The target is a lysozyme inhibitor LprI family protein from Brevundimonas sp.

Target sequence: MPLLAILLSVGVFAVQDPQDACADVGGQLEMTSCYADVRDRAKAEQGVILSRINRALDALPADHGVEPREAKRAFSEAQSHWNAFATADCGAGEALFGDGGAFALDSLDCEITHLEDRNRQLRDFESRYLGR

Starting binder: MVTMAELVEEISDRPELARRLERYYREHGGASGGDPDYELTFYELVQLIESFKRDEGVSERDYWTLIRAALKVQRENYRRQQ

The two are predicted to dock like this:
């Protein structure tokens, strides 16, 4: 049984660094596509985490803590600000050097890095405040 | 930012490629003067690796290996500053 299949069976395989996932890809277009796939998987994982958090916030009793409805609003606002920041940050680099060749990979790596870091923060939010 | 010392360490499983790159960098380092601790921007790295590929006949596969290694070191350095 391949190691990847074992990881899939235990559900631990969600994020793989592009340096590992794309190590055997030999062409420029294939490399860009491989990095884009890693970005898209990280984005899909974020969608799952966000859906899970929003369901948990919606399920809080009205008397949970102080203002559970405000917690959901504040969380949504934080996610919106993160998205704007990440987009601007990666856009600045792309504006300087474009998105051709190796610079396409730099742009995608920027997106992947922000997504992975945010996903970690989102999981920490779940653990700290929602009992996951 | 990535130094040549960091990049060479990242590709230490490819010692001949690493030695060729180090030698090339010492001779063609531009503003860095070939200093292994000079902090190179990603743009400077790409220009250097492209010229290395052109001048030394580095394979397309090894070119992308170097680019991926540079991105990995860049990401690690970014995360240390968080």
């Amino acid at each position: 049984m391949p190691l990847l299949a074992i990881l899939l069976s235990v559900g631990v395989f969600a994020v793989q660094d592009p340096q590992d996932a794309c190590a055997d890809v030999g062409g420029q277009l294939e490399m860009t596509s491989c990095y884009a796939d890693v970005r898209d998987r990280a984005k899909a994982e974020q969608g799952v985490i966000l859906s899970r958090i929003n369901r948990a916030l919606d399920a809080l009793p009205a008397d949970h803590g102080v203002e559970p409805r405000e917690a959901k609003r504040a969380f949504s606002e934080a996610q919106s600000h993160w998205n704007a920041f990440a987009t601007a940050d990666c856009g600045a680099g792309e504006a300087l050097f474009g998105d051709g060749g190796a610079f396409a990979l730099d742009s995608l790596d920027c997106e992947i890095t922000h997504l992975e870091d945010r996903n970690r923060q989102l999981r920490d939010f779940e653990s700290r405040y929602l009992g996951r | 930012m990535v130094t040549m010392a960091e990049l060479v360490e990242e590709i230490s499983d490819r010692p001949e490629l690493a030695r060729r790159l180090e030698r090339y960098y010492r001779e063609h380092g531009g503003a860095s003067g070939g200093d292994p601790d000079y902090e190179l921007t990603f743009y400077e790295l790409v220009q250097l690796i492209e010229s290395f590929k052109r001048d030394e006949g580095v394979s397309e596969r090894d070119y992308w290996t170097l680019i991926r290694a540079a991105l990995k070191v860049q990401r690690e350095n970014y995360r240390r500053q968080q």

All structures and binding effects here are computational predictions, with no experimental measurements behind them.

The first variant makes the binder edits V46I and R68Y and is predicted to weaken binding. Both positions face the target, 46 from the binder's third helix and 68 from its fourth. I46 touches the target's A102 and F103 just as valine does. Y68 forms a hydrogen bond to target D20, but gives up arginine's hydrogen bond to the A23 backbone and its contacts with Q19 and M31. That makes position 68 the likelier cause, though the edits are not tested separately. The starting design remains the parent, meaning the best design so far and the one that receives the next edits.

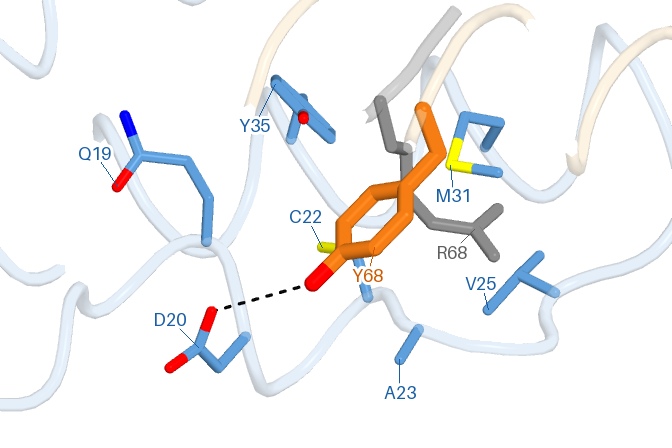
R68Y near target D20, A23, M31 and Y35, with the old side chain in gray, the new one in orange and target residues in blue. Here and below, any dashes link polar atoms that lie close in one sampled model; the text counts only contacts that most of the models share.

W64Y with L71V, both on helix 4, is predicted to weaken binding greatly. Tyrosine keeps the tryptophan's contacts with target Q28, M31 and L105 but no longer reaches G101 or A102. Leucine lies against target Y35, L105, D106 and D109, whereas valine reaches only D109. Both edits shrink a hydrophobic side chain, so poorer burial of the target surface is a reasonable explanation.

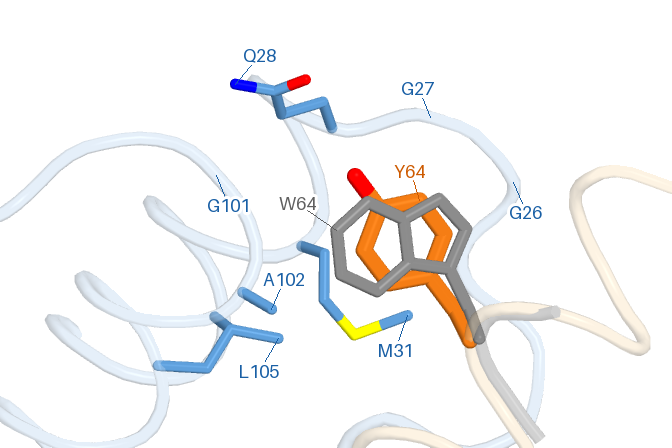
W64Y beside target Q28, M31, G101, A102 and L105.

Combining F42Y and L71F sharply weakens predicted binding. In the parent, F42 on helix 3 rests against target A102, F103 and D106, and the binder's L71 also meets D106. The variant cannot be placed reliably on the target, so its contacts are unknown. An added hydroxyl and a bulkier ring may crowd this shared patch.

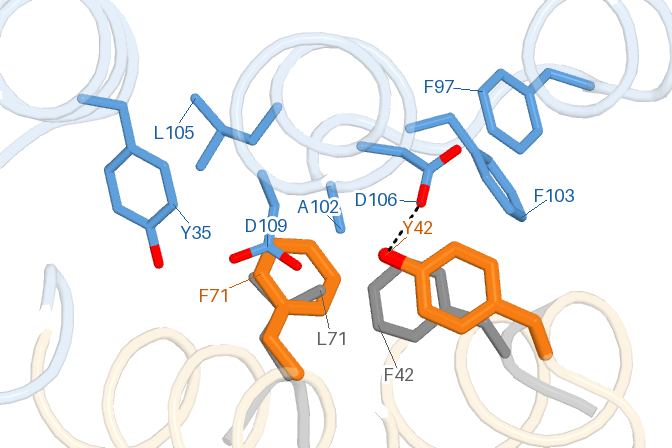
F42Y and L71F with target Y35, A102, F103, L105 and D106.

For R68F plus L71I, the prediction is much weaker binding. Arginine spans target Q19, C22, A23, M31 and Y35, while phenylalanine touches only M31 and cannot donate the hydrogen bond to the A23 backbone. Isoleucine keeps target L105 and D109 but misses Y35 and D106. Neither edited position now meets Y35, and new polar contacts from the binder's Y78 and R79 apparently do not compensate.

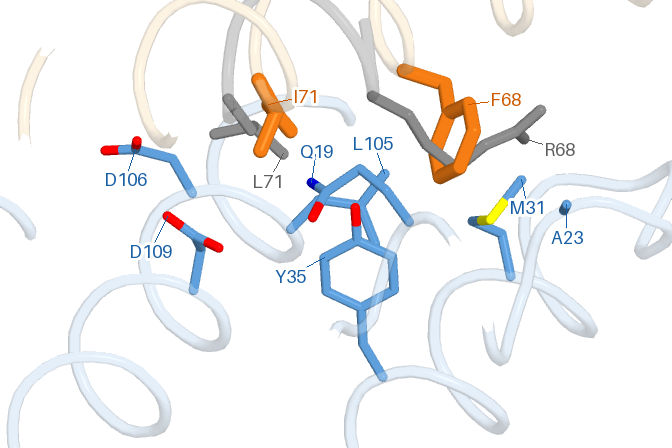
R68F and L71I among target A23, M31, Y35, L105 and D109.

Next come V46L and R79N, which are expected to weaken binding substantially. The parent's V46 sits against target A102 and F103, where a longer side chain may not fit. Its R79, late in helix 4, forms salt bridges with target E116 and D117. Asparagine would relieve any repulsion from nearby target R120, but it cannot form those bridges. With no dependable model of the complex, either edit could be responsible.

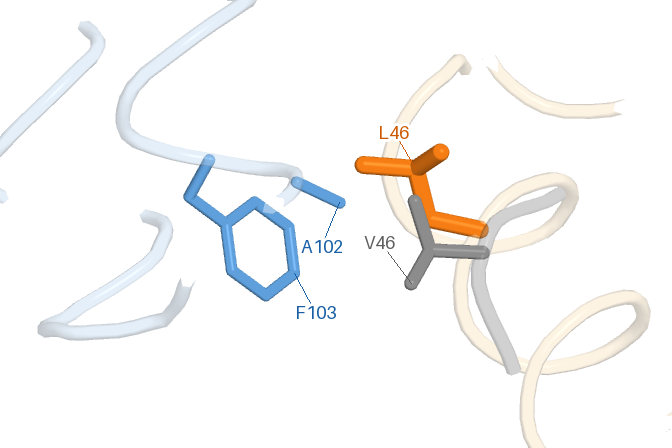
V46L next to target A102 and F103.

I67S together with R75K is predicted to weaken binding by a wide margin. On the parent's helix 4, I67 covers target A102, while R75 pairs with D17 and D109, touches P18 and hydrogen-bonds to T113. The variant's position on the target is uncertain. Chemically, serine offers little nonpolar surface, and lysine keeps the charge without arginine's broad array of hydrogen bond donors.

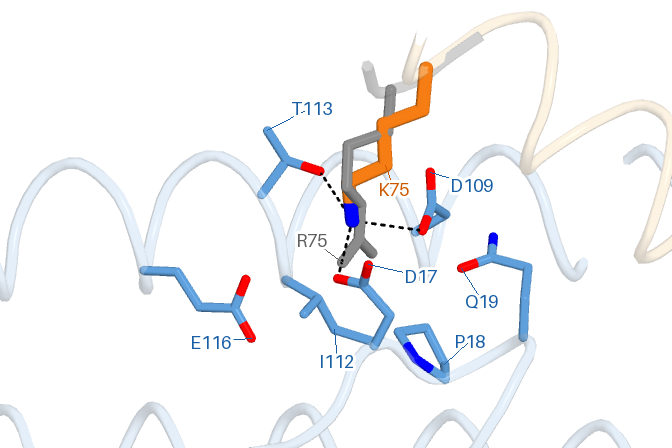
R75K with target D17, P18, D109 and T113.

With Y63I and L71N, computed binding becomes far weaker. The binder's Y63, on helix 4, only grazes target A102, whereas L71 is well engaged around target Y35 and L105. A polar amide in place of that leucine is the more obvious suspect, although there is no trustworthy bound structure to check this against.

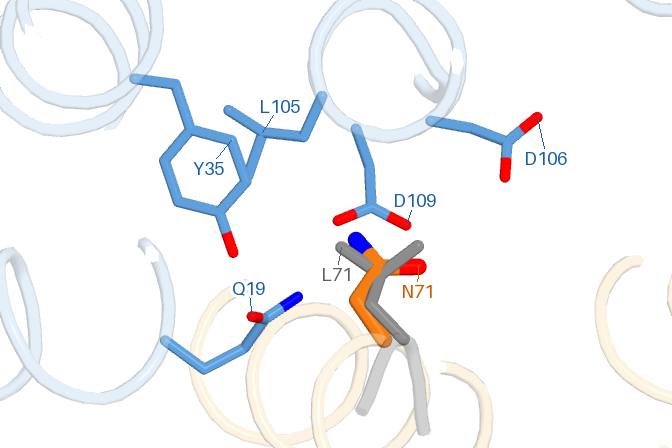
L71N facing target Y35, L105, D106 and D109.

The pair D13P and Q74R is predicted to strengthen binding. On helix 4, Q74 makes a hydrogen bond to target D106, and R74 replaces it with salt bridges to D106 and D109. A long, positive side chain suits these acids, which lie about a helical turn apart. Elsewhere, binder K72, Y78 and R79 gain polar contacts with target D20, D117 and D17, respectively, while binder W64 and L71 lose some packing. Position 13 lies in a loop and has no lasting target contact, so Q74R is the likelier contributor, though proline could affect the fold. Both edits carry forward into the new parent.

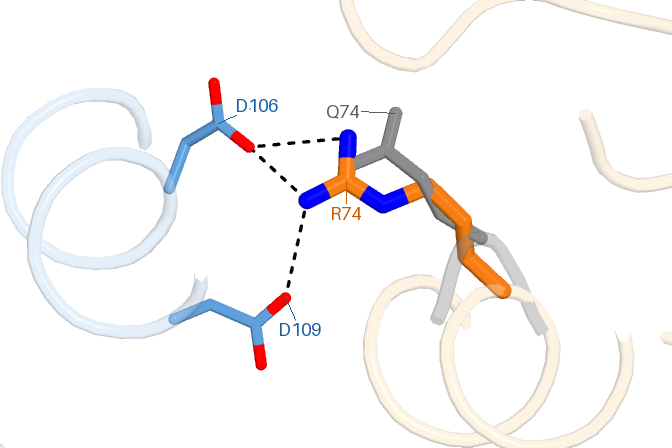
Q74R alongside target D106 and D109.

Adding R68D and A69S strengthens predicted binding over that parent. R68 touches target Q19, A23 and M31 and hydrogen-bonds to the A23 backbone. The shorter D68 sits against M31 and Y35 and hydrogen-bonds to Y35 instead. An acid may seem odd against so acidic a target, but a tyrosine hydroxyl is a good partner for a carboxylate, and local fit may matter more here than overall charge. Neighboring binder position 69 makes no steady target contact before or after, so its share is unclear. This variant becomes the parent.

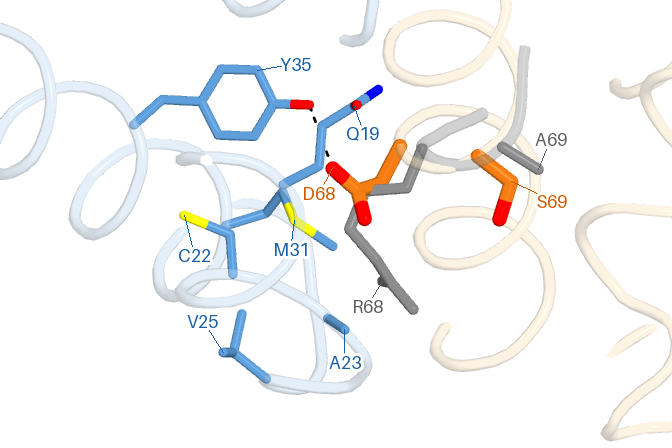
R68D and A69S near target Q19, A23, M31 and Y35.

F42K with K72H is predicted to weaken binding markedly. K42 gains a salt bridge to target D106 and touches F97, but gives up the phenyl ring's contacts with A102 and F103. Its binder neighbors loosen too, with Y43 leaving F103 and V46 leaving A102. On helix 4, H72 trades lysine's salt bridge to target D20 for hydrogen bonds to D17 and D20. The new polar contacts seem a poor exchange for a hydrophobic cluster and an existing ion pair.

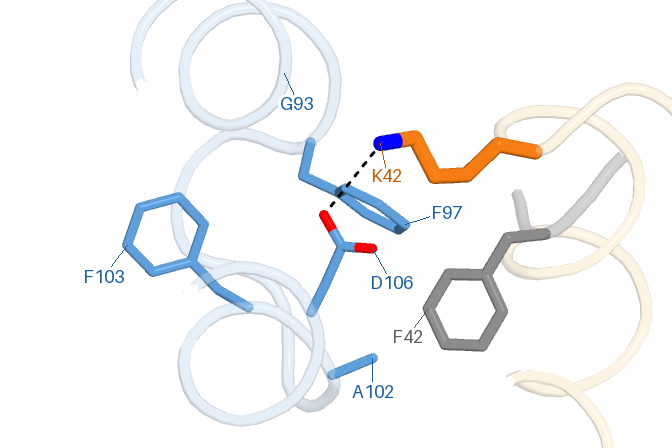
F42K beside target F97, A102, F103 and D106.

Weaker binding is predicted for A70G plus E76R. Neither helix 4 position holds a steady contact with the target before or after editing. The shifts elsewhere are small, with binder R75 moving from target Q19 to P18 and binder D68 picking up Q19, and they do not explain the result. Glycine may destabilize the helix that carries most of the interface.

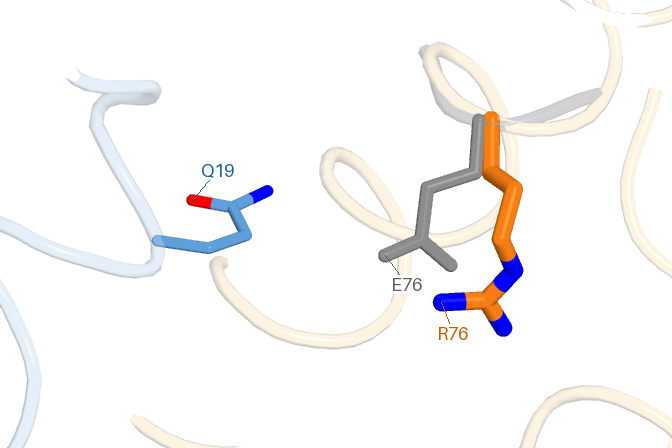
E76R shown with target Q19.

D68E and Y78F together are expected to weaken binding considerably. E68 keeps aspartate's contacts with target M31 and Y35, including the hydrogen bond, but the longer side chain brings its negative charge close to target D20. Y78 lies against target T113 and hydrogen-bonds to D117, while F78, lacking the hydroxyl, holds neither contact. Both edits look conservative, yet each has a plausible cost.

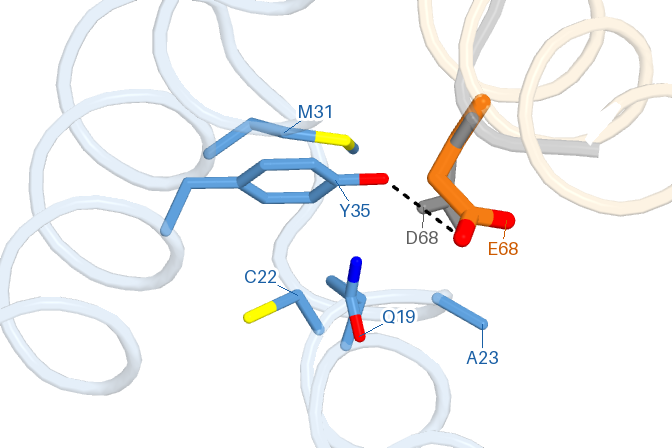
D68E with target Q19, M31 and Y35.

The variant carrying K72S and R75N is predicted to weaken binding. S72 touches target Q19 in place of lysine's salt bridge to D20. N75 hydrogen-bonds to target Q19 and D109, where arginine forms a salt bridge with D109. The binder's D68 also loses its packing against M31 and Y35. Neutral polar residues can stay in contact here, but they probably complement the acidic surface less well.

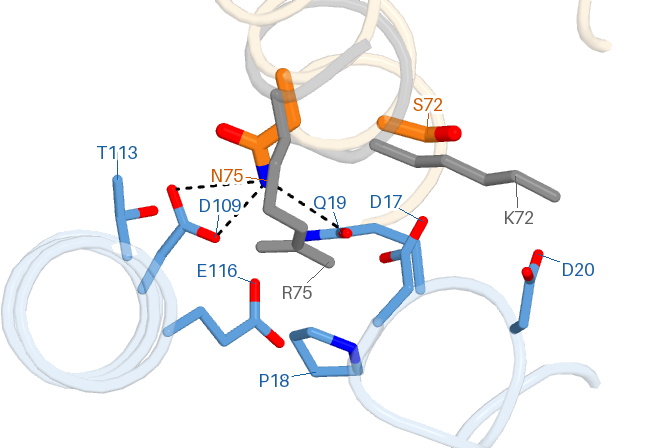
K72S and R75N near target Q19, D20 and D109.

L71F paired with R75I weakens modelled binding severely. The parent's L71 fits against target Y35 and L105, and its R75 touches Q19 and pairs with D109. No reliable bound arrangement emerges for the variant. Isoleucine cannot make the salt bridge, and phenylalanine may be the wrong shape for position 71, which would also fit the earlier L71F variant.

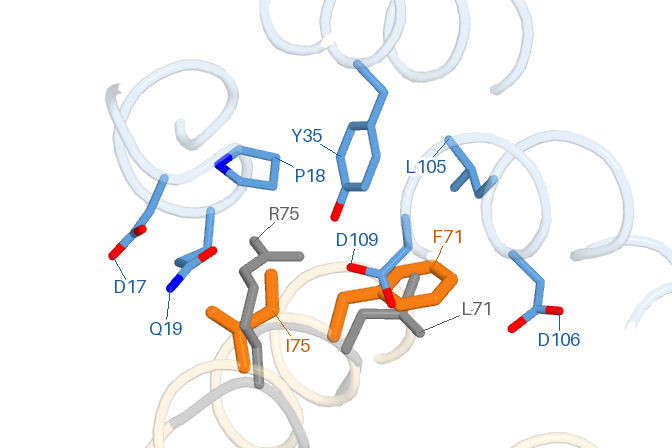
L71F and R75I among target Q19, Y35, L105 and D109.

For R61H with W64A, predicted binding is much weaker. Early in helix 4, H61 still touches target G26 but loses arginine's hydrogen bond to the D24 backbone. A64 retains only target G27 from a tryptophan footprint that also covers Q28, G101, A102 and L105. Removing the indole probably does most of the damage, in line with the W64Y variant, though both include a second edit.

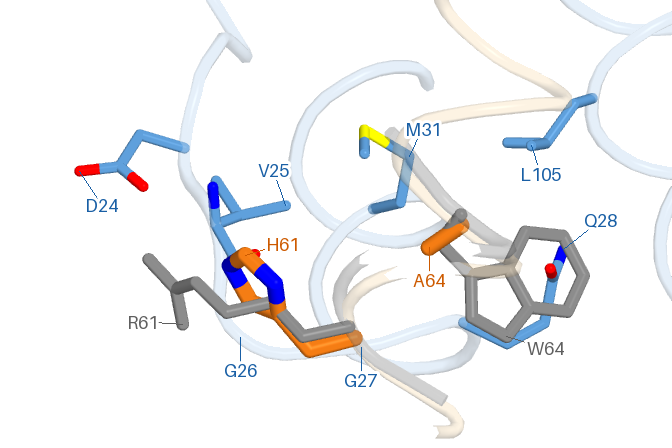
R61H and W64A beside target D24, G26, G27, Q28 and L105.

L71N and R75E are predicted to weaken binding greatly. The complex is too uncertain to read new contacts from, so the explanation rests on the parent. Asparagine would take leucine's nonpolar surface away from target Y35 and L105, and glutamate would put a negative charge near target D109, arginine's salt bridge partner.

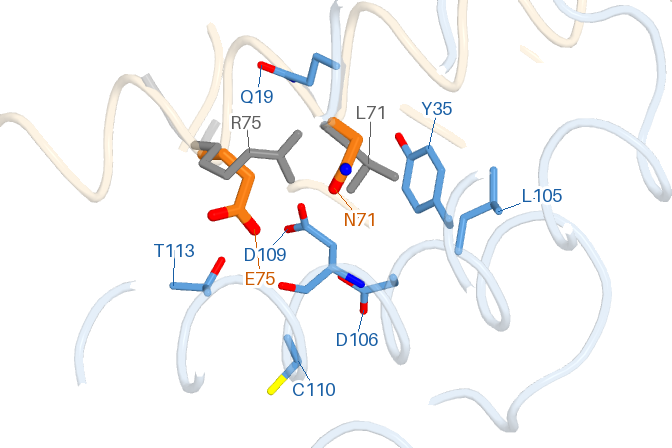
L71N and R75E laid onto the parent's pose, with target Y35, L105 and D109.

Introducing I67Y and L71E is expected to make binding far weaker. Tyrosine may be too large for the spot where the binder's I67 meets target A102. Glutamate at 71 would bring a charge against target Y35 and L105, close to the acidic D106 and D109. Both are inferences from the parent, since the variant has no well-defined placement.

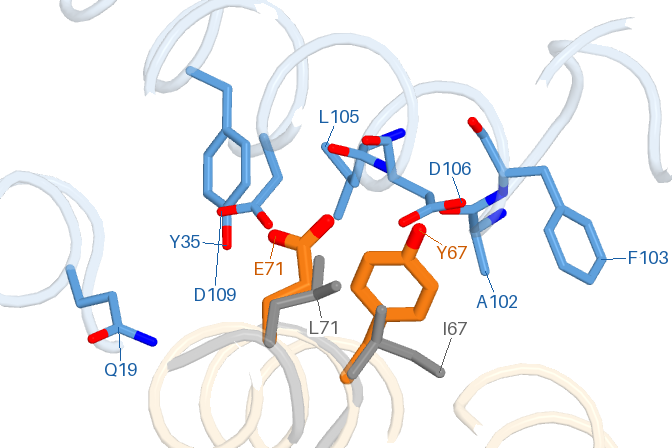
I67Y and L71E laid onto the parent's pose, with target Y35, A102, L105, D106 and D109.

The best design overall carries D13P, R68D, A69S and Q74R, which together are predicted to strengthen binding greatly over the start, and its interface is modelled with confidence.

Final binder: MVTMAELVEEISPRPELARRLERYYREHGGASGGDPDYELTFYELVQLIESFKRDEGVSERDYWTLIDSALKVRRENYRRQQ

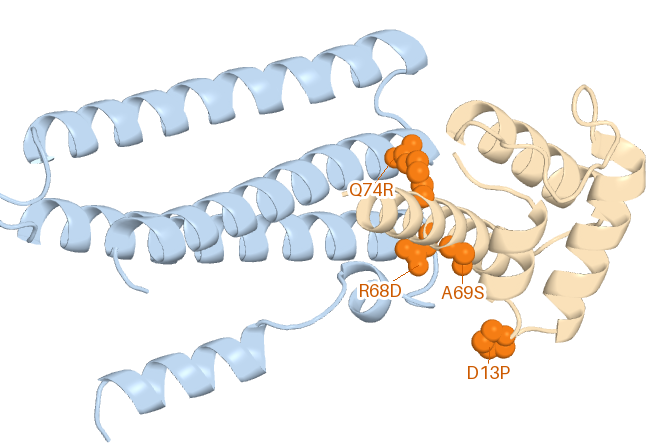
The final complex, with the target in pale blue, the binder in pale orange and side chains that differ from the start as orange spheres.

The predictions favor a binder that covers the target's F97, A102, F103, L105 and Y35 with closely fitting hydrophobic side chains. Here those are F42, Y43 and V46 on helix 3 and W64, I67 and L71 on helix 4. Position 64 appears to need a large aromatic ring, and position 71 appears to need leucine's shape, since every variant that replaces it has much weaker predicted binding.

Around that core, the predictions favor positive side chains facing the target's acids: binder K72 to D20, R74 to D106 and D109, R75 to D109, and R79 to D17 and E116. They also favor well-placed hydrogen bonds, from binder R61 to the target's D24 backbone, from the short D68 to Y35, and from Y78 to D117.

Edits to avoid on this evidence are those that shrink, enlarge or charge the hydrophobic core, remove the surrounding positive charges, put an aromatic ring or a longer acid at 68, or possibly introduce glycine into helix 4. Because every variant pairs two edits, each single-position preference remains an inference.